A binder for this MORN repeat protein from Fusobacterium has to cover a sheet of strands where tyrosines and small hydrophobic side chains lie among acids and bases. The problem is to bury the greasy patches while leaving the nearby charges with suitable partners or access to water. Our binder is a nanobody, with binding loops CDR1, CDR2 and CDR3, numbered sequentially along its chain instead of by an antibody scheme. All structures and binding changes here are computed predictions, not measurements.

The target: MQTFENGKQNRPFEVHYLDGKLQIKGNYKDDKKDGIWEYYREDGILEGKVTYKNDEANGKYEAYFENGKTLYSDGTYINGKKNGIEKEYYMSGKVQSVTTYKNDVPEETIMYYPSGKVYMKRNYNKTYEITYYYEICCF

The starting nanobody, and our first lead: QVQLVESGGGLVQPRGSLRLSCAASGFTFRRYRVSWYRQAPGKEREMVSTIDHVASITNYSDSVKGRFTISRDNAKNTVYLHMNSLKPEDTAVYYCNAVRGALNPWGQGTQVTVSS

Backbone model:
């Protein structure tokens, strides 16, 4: 039986590995995942974060390199599906790629050199076109 | 060098079960969104289920929701599709697809046939 506060139930939630290290941390609202949920590897290092609303991924997500601090990828979910810009990063923190999603379907990816210059574009909607870009004097 | 290999397809009775496997070589699944697609004769390839690289977030098409379960085993570099309560309408070639940025390898497919 559920007890509601203002018609809603909120509670923190944690799961730990057998050795006591945090595995999952988040919150429930009205028995549904809500807010930021954190996910950890077996070595206790942060793997990623996902924003939930009403049990669906909805909002920002982040994934981290093995050090648990350097962002590897981020993007947005809307109603459980990727939408908008997903970025991947070099270990330096510079953008490596940008992919535009619409309802889990990629539409375009732009790849960058570590310098920040575009080196490739792929358009998924037009016969899988791939276009390479070079600096006029630099290749 | 990058390769996806599906296995586990076959002939099964209605309301039966199968487990499909997608094993990766030449790369690590951990950073990829992995999806199962299927294509029935004369139809377009359609998404069945997906499991994301972050938090192993899963999605299912309406036609399989509640009957199919996708899972990931990063230690074995393998993604599974557990198919239960199979129907003749599930008959198709099932394909594994992995996506990371511009990388988008596909498997060769495995046939699933549900008799009646």
């Amino acid at each position: 039986m559920q007890t509601f506060e203002n018609g809603k139930q909120n509670r923190p939630f944690e799961v730990h590995y057998l050795d006591g290290k945090l595995q999952i941390k988040g919150n429930y609202k009205d028995d549904k995942k809500d807010g930021i949920w954190e996910y950890y590897r077996e070595d206790g290092i942060l793997e990623g974060k996902v924003t939930y609303k009403n049990d669906e991924a909805n909002g920002k997500y982040e994934a981290y390199f093995e050090n648990g601090k350097t962002l590897y990828s981020d993007g947005t979910y809307i109603n459980g599906k990727k939408n908008g810009i997903e970025k991947e990063y070099y270990m330096s923190g510079k953008v490596q790629s940008v992919t535009t999603y619409k309802n889990d379907v990629p539409e375009e990816t732009i790849m960058y050199y570590p310098s920040g210059k575009v080196y490739m574009k792929r358009n998924y909607n037009k016969t899988y076109e791939i276009t390479y870009y070079y600096e006029i004097c630099c290749f | 060098q990058v390769q996806l290999v599906e296995s586990g397809g076959g002939l099964v009775q209605p309301r039966g079960s199968l487990r499909l496997s997608c094993a990766a070589s030449g790369f690590t699944f951990r950073r990829y969104r992995v999806s199962w697609y299927r294509q029935a004769p004369g139809k377009e390839r359609e998404m069945v289920s997906t499991i994301d690289h972050v938090a192993s977030i899963t999605n299912y098409s309406d036609s399989v929701k509640g009957r199919f379960t996708i899972s990931r085993d990063n230690a074995k570099n393998t993604v599974y599709l557990h198919m239960n309560s199979l129907k003749p309408e599930d008959t198709a070639v099932y394909y594994c697809n992995a996506v990371r940025g511009a990388l988008n390898p596909w498997g060769q497919g495995t046939q699933v046939t549900v008799s009646s």

We begin with D52W and G101E. In CDR2, D52 hydrogen-bonds to the target's Y77 and forms a salt bridge with its K82. In CDR3, the backbone of G101 hydrogen-bonds to target E88 and Y124. Against the starting design, the pair lowers predicted affinity and is dropped. The variant has no reliable pose, so we can only infer causes: tryptophan may be too bulky, and the new glutamate would approach the acidic E88.

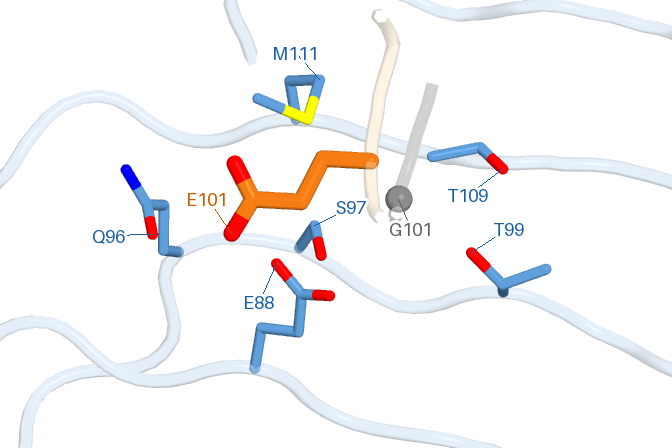
G101E laid onto the earlier pose near target E88, S97 and T109, with the old side chain gray, the new one orange and target residues blue. These views use one predicted model apiece and draw its polar contacts as dashes; a bond that most other predictions lack is treated as absent in the text.

The next variant combines R33Q and A102G. R33, in CDR1, pairs with target D104 but also lies near the positive K82. A102 rests against target T109 and M111, its backbone bonded to R122. These swaps seem to help modelled binding, and the variant becomes the current lead. Q33 only brushes the target, while G102 keeps the backbone bond. Relieving repulsion from K82 or removing a methyl may outweigh the lost contacts, which include the salt bridge from binder D52.

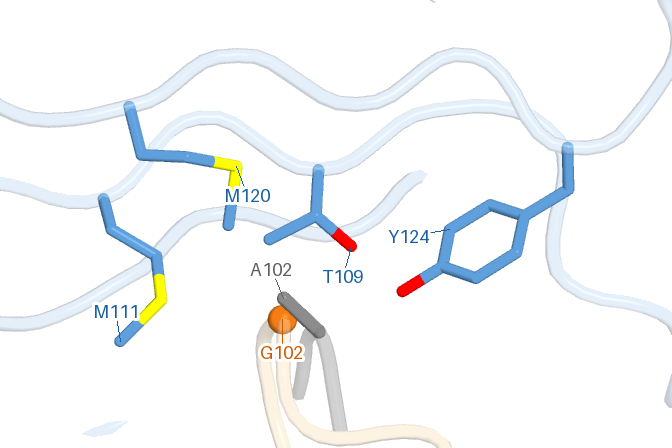
A102G beside target T109, M111, M120 and Y124.

G102F and N104S both alter CDR3, where G102 bonds through its backbone to target R122 and N104 lies against target R122 and Y124. The binder is now predicted to bind less readily, so the lead stands. No clear pose emerges. A phenyl ring may not fit where the backbone runs so close to the target, and serine may give up the packing that asparagine supplies.

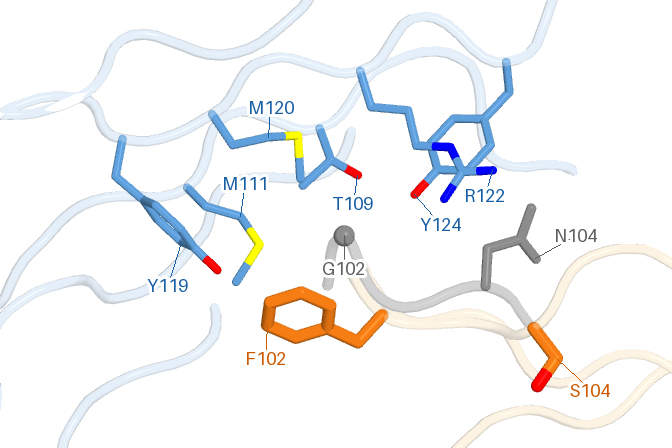
G102F and N104S laid onto the earlier pose near target M111, R122 and Y124.

In CDR2 we try A55F and I57D. A55 touches target Y39, and I57 sits on target V50 and Y77. Relative to the current lead, computed affinity falls sharply, and neither swap is kept. The placement is uncertain, but the chemistry suggests two costs: crowding beside Y39, and stripping water from a carboxylate pressed against a hydrophobic patch.

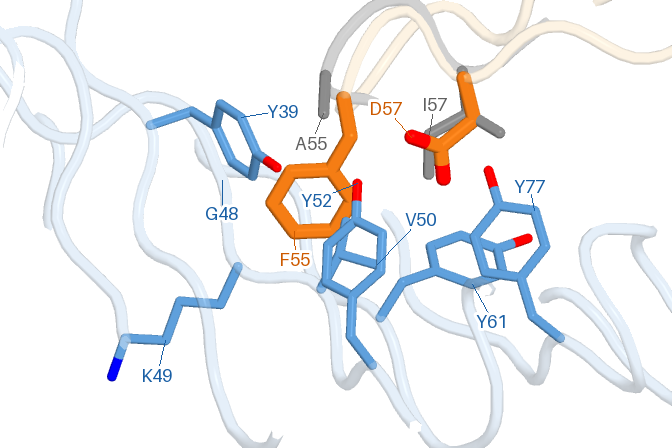
A55F and I57D laid onto the earlier pose near target Y39, V50 and Y77.

Another variant carries I57M, R100K and G101A. I57 covers target V50 and Y77, R100 makes a salt bridge with target E88, and in this lead the G101 backbone bonds to target T109 and Y124. The trio seems to hurt predicted binding and is set aside, with no dependable pose to inspect. Even conservative swaps change shape: methionine loses the branch, lysine loses arginine's flat hydrogen-bonding head, and alanine restricts the backbone. Any of these could be responsible.

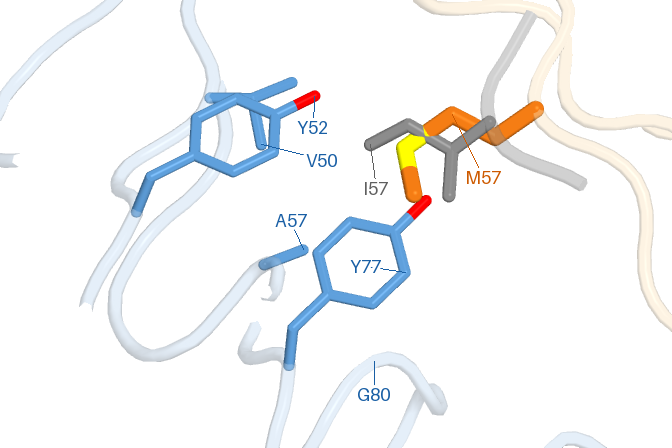
I57M beside target V50, A57 and Y77.

R30S, I57V and G102S span all three loops. R30 pairs with target E47 while lying near the like-charged R41, I57 contacts target V50 and Y77, and G102 bonds to target R122. The modelled binder engages the target far less readily, and the lead is unchanged. The pose is unresolved. Losing the E47 salt bridge is a plausible cost, but three simultaneous swaps give no verdict on any one.

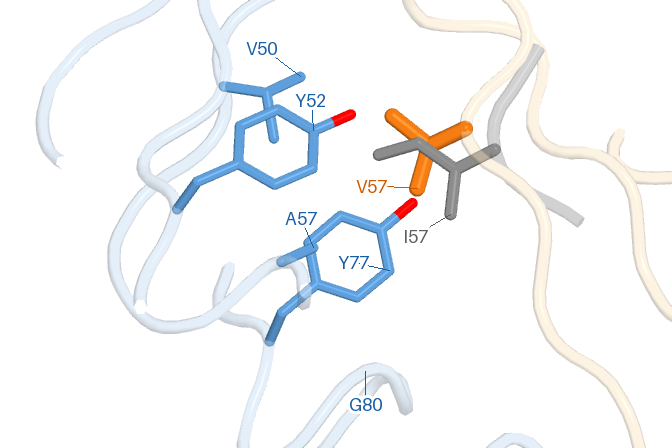
I57V beside target V50, Y52 and Y77.

F29L in CDR1 and L103S in CDR3 replace residues that make no steady contact with the target. With the current lead as the baseline, they raise predicted affinity, and both are carried forward. L29 still makes no lasting contact, S103 grazes target Y124, and binder R30 no longer sits close to target R41. These small differences do not clearly explain the gain, which may come from how the loops settle.

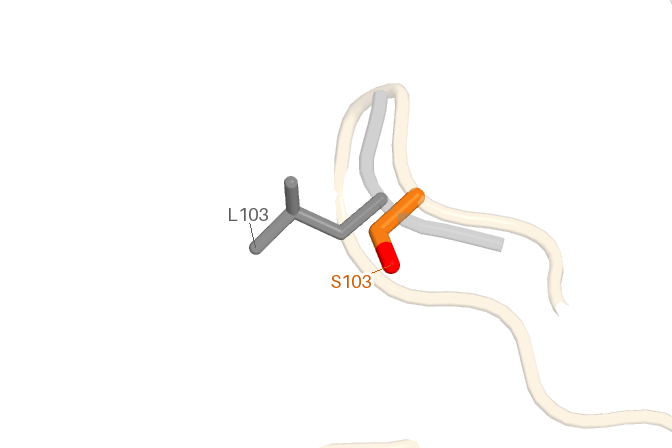
L103S, with no target residue close enough to be drawn.

Back in CDR2 come D52S and A55G. D52 bonds to target Y77 and lies against K82, but is also near the target's acidic D104. A55 touches target Y39. The pair seems to help computed binding and joins the lead. Both new residues touch the target only lightly, while binder H53 gains packing on target Y61 and binder V54 on target G48. Serine removes the repulsion from D104, and the smaller residues may let the loop seat better, although binder Q33 loses a bond to D104 and binder R30 returns near target R41.

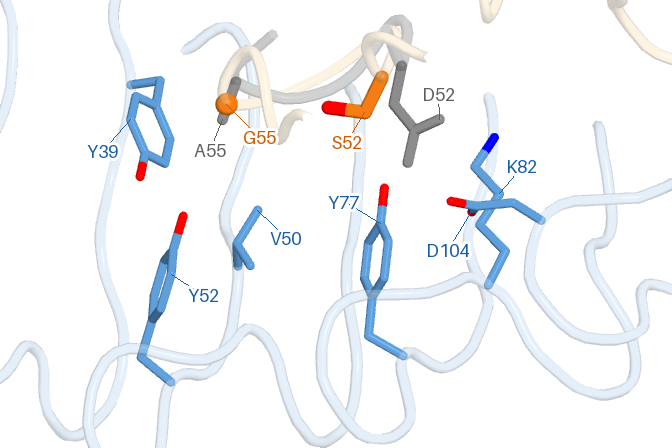
D52S and A55G near target Y39, Y77, K82 and D104.

The following variant brings together S56G, I57V and V99F. S56 has no steady partner, I57 lies on target V50 and Y77, and V99, in CDR3, touches target P106. The binder is now expected to bind more readily, and this becomes the current lead. G56 stays out of contact, V57 adds target A57 to its neighbours, and F99 spreads across the target's T99, Y101, P106 and Y124. Binder Q33 and S52 gain hydrogen bonds to target K82 and Y77, respectively, while binder G101 loses those to T109 and Y124.

The broad aromatic contact is an attractive explanation, though it is not isolated. Notice too that I57V has now appeared in both a loss and a gain, so its companions or the background matter.

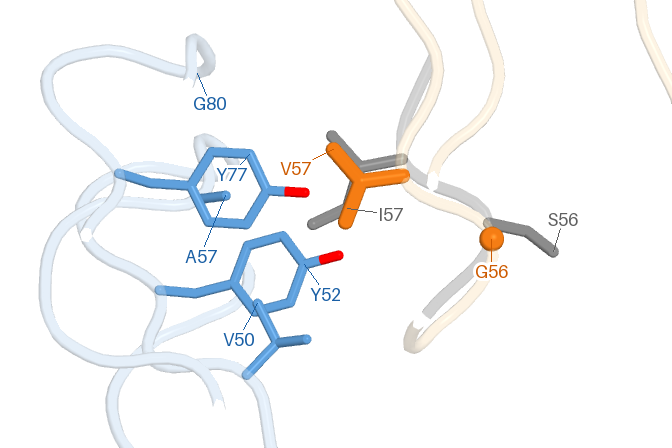
I57V and S56G near target V50, A57 and Y77.

R31F and R100H each replace an arginine. R31 lies against target F65 and Y72 and pairs with E66, while R100 pairs with target E88. Compared with the current lead, predicted affinity drops steeply, and the swaps are discarded. F31 retains only Y72, and H100 hydrogen-bonds to that same tyrosine. Both original salt bridges are gone, and a new one from binder R30 to target E66 apparently cannot compensate. This acidic edge probably suits long, positive side chains.

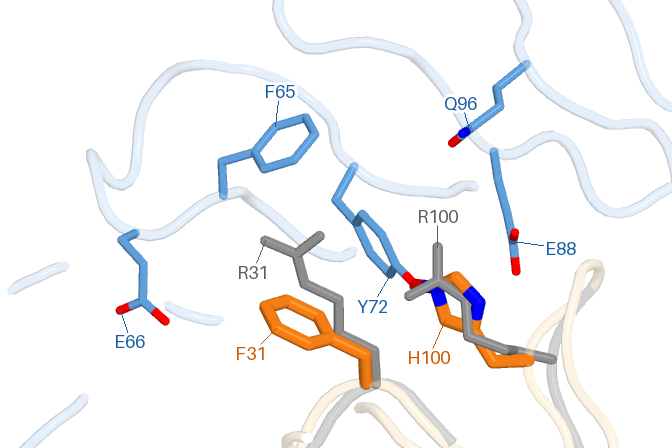
R31F and R100H near target F65, E66, Y72 and E88.

Now take R31H with G101D. R31 contacts target F65, Y72 and E66, and the G101 backbone bonds to target E88. The combination seems to hurt modelled binding badly, so the lead stays. H31 keeps only Y72. D101 makes hydrogen bonds to target S97 and T99, but places its charge near the target's E86 and E88. Repulsion there, together with the lost E66 salt bridge, likely outweighs the new bonds.

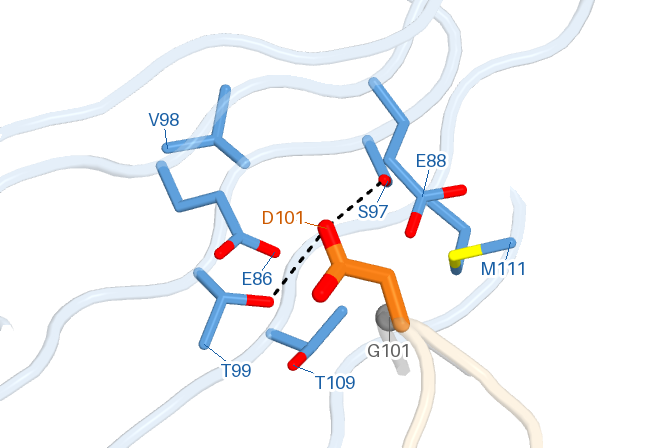
G101D among target E86, E88, S97 and T99.

V54N is paired with G101L. V54 nestles among target G48, V50, Y61 and A63, while G101 offers its backbone to target E88. The resulting binder is predicted to bind much less readily and is not kept. Without a trustworthy pose, the reasons are inferred: an amide is poorly matched to a largely nonpolar hollow, and leucine may disturb the close approach of the CDR3 backbone.

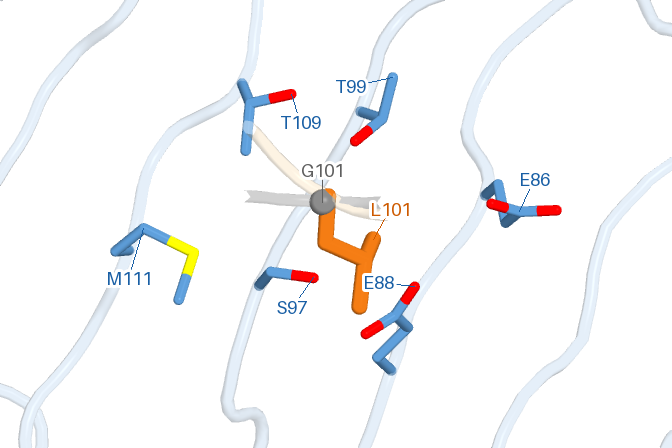
G101L laid onto the earlier pose near target E86, E88, S97 and T109.

R30K, H53L and G101I come next. R30 pairs with target E47, H53 lies against target Y61 and Y72 while hydrogen-bonding to S73 and K82, and G101 bonds to target E88. Set against the current lead, the swaps greatly lower computed affinity and are dropped. No convincing pose is found. Leucine cannot make the histidine's side-chain hydrogen bonds, and branched isoleucine may constrain CDR3. Lysine keeps the charge, but its own effect is unknown.

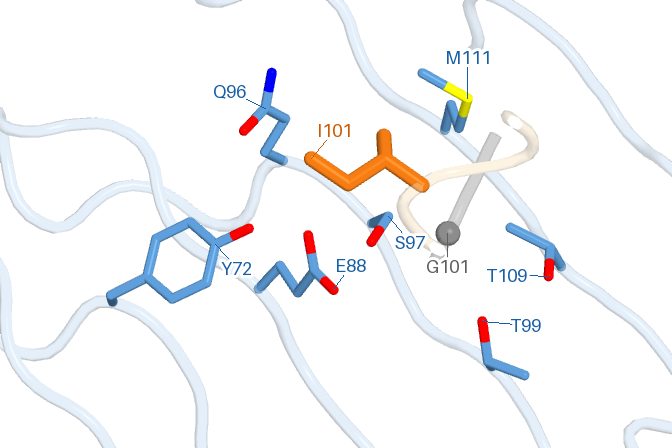
G101I near target E88, Q96, S97 and T109.

With Q33W and V54Q, we change the residue that hydrogen-bonds to target K82 and the one that fills the hollow by target V50 and Y61. The pair seems to hurt predicted binding severely, leaving the lead in place. The binder's position is again uncertain. Tryptophan lacks glutamine's acceptor oxygen for the lysine, and position 54 once more receives an amide where a compact hydrocarbon probably fits better.

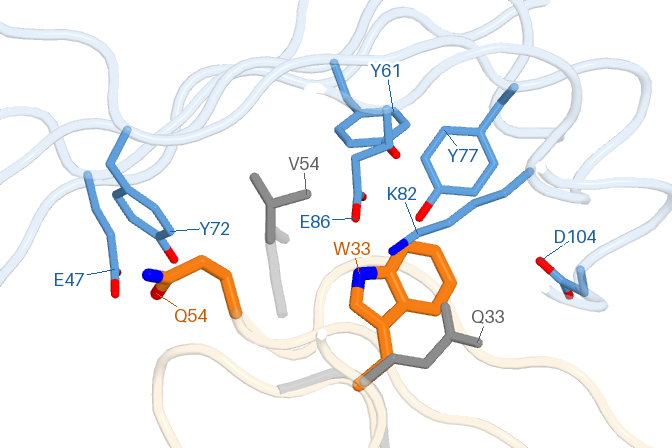
V54Q and Q33W laid onto the earlier pose near target Y61, Y77, K82 and D104.

R30G and G101W remove one side chain and add another. R30 supplies the salt bridge to target E47, and G101 the backbone bond to target E88. The modelled binder now binds far less readily, and both swaps are left behind. G30 has no steady contact. W101 does find room, bonding to E88 and touching target Q96, S97 and M111, but binder H53 loses its contacts with target Y61 and K82. Added surface in CDR3 apparently fails to repay the losses in the other loops.

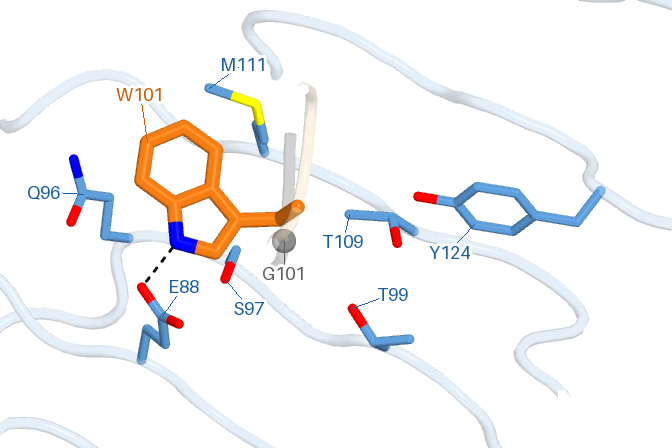
G101W among target E88, Q96, S97 and M111.

Q33E and S52T are modest changes to residues that hydrogen-bond to target K82 and Y77, respectively. With the current lead as the reference, they lower predicted affinity and are not adopted. E33 gains a salt bridge with K82 but sits near target D104. T52 touches Y77 without the hydrogen bond, and binder H53 loses its bond to K82. With opposite charges side by side on the target, a neutral residue at 33 may be the best compromise, since arginine also met a like charge here.

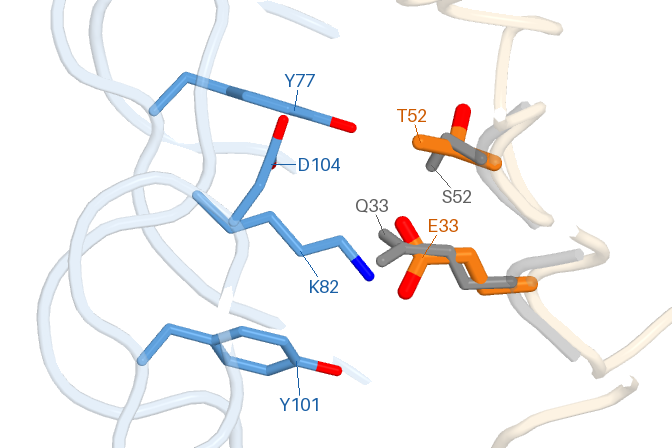
Q33E and S52T near target Y77, K82 and D104.

F99E and N104L return us to CDR3. F99 covers the target's T99, Y101, P106 and Y124, whereas N104 only skims target R122 and E129. These swaps seem to hurt computed binding greatly, and the lead holds. E99 retains only P106, and L104 barely reaches R122. A few contacts appear elsewhere, but CDR2 loses its hold on target V50 and its hydrogen bonds to Y77 and K82. Exchanging a well-packed ring for a charge is the likelier cause.

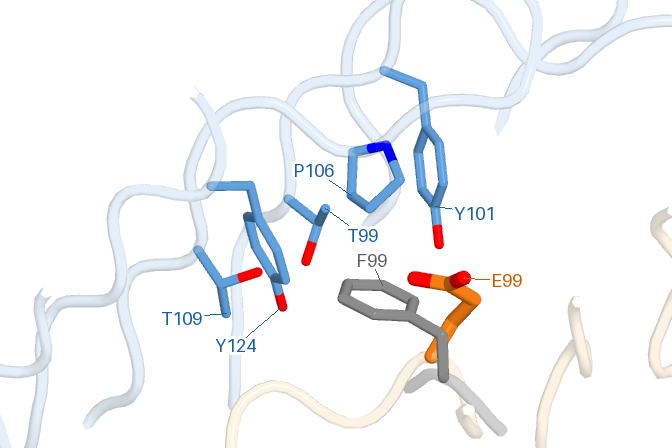
F99E near target T99, Y101, P106 and Y124.

The best design overall carries F29L, R33Q, D52S, A55G, S56G, I57V, V99F, A102G and L103S. It is predicted to bind far better than the start, with a confidently modelled interface.

Its sequence: QVQLVESGGGLVQPRGSLRLSCAASGFTLRRYQVSWYRQAPGKEREMVSTISHVGGVTNYSDSVKGRFTISRDNAKNTVYLHMNSLKPEDTAVYYCNAFRGGSNPWGQGTQVTVSS

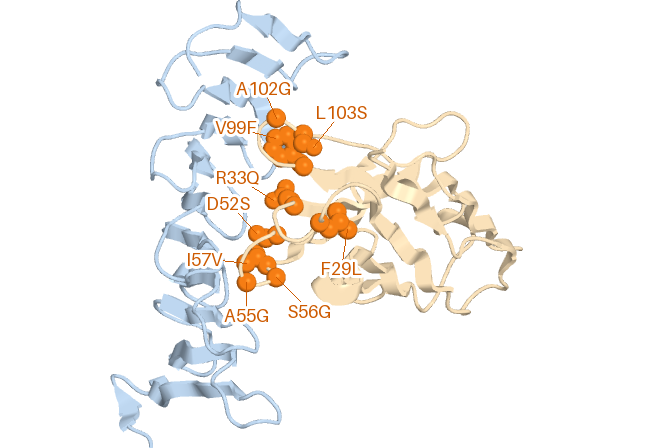
The whole final complex, with the target pale blue, the binder pale orange and side chains that differ from the start as orange spheres.

Since every variant changes several residues, the lessons about single positions remain inferences. The predictions favor binder arginines at 30, 31 and 100, reaching the target's E47, E66 and E88. They favor compact hydrophobic residues at binder 54 and 57 around target V50, histidine at 53 against target Y61 and Y72, and an aromatic ring at 99 over target Y101, P106 and Y124. Near the target's Y77, K82 and D104, neutral hydrogen-bonding residues do best: Q33, S52 and N59 on the binder.

Glycine is favored at binder 55 and 102, and especially at 101, where every variant carrying a replacement fares worse. The predictions argue against bulk at these close approaches, polar groups on the V50 patch, acids beside target E88 or D104, and trading an arginine's salt bridge for extra contact area.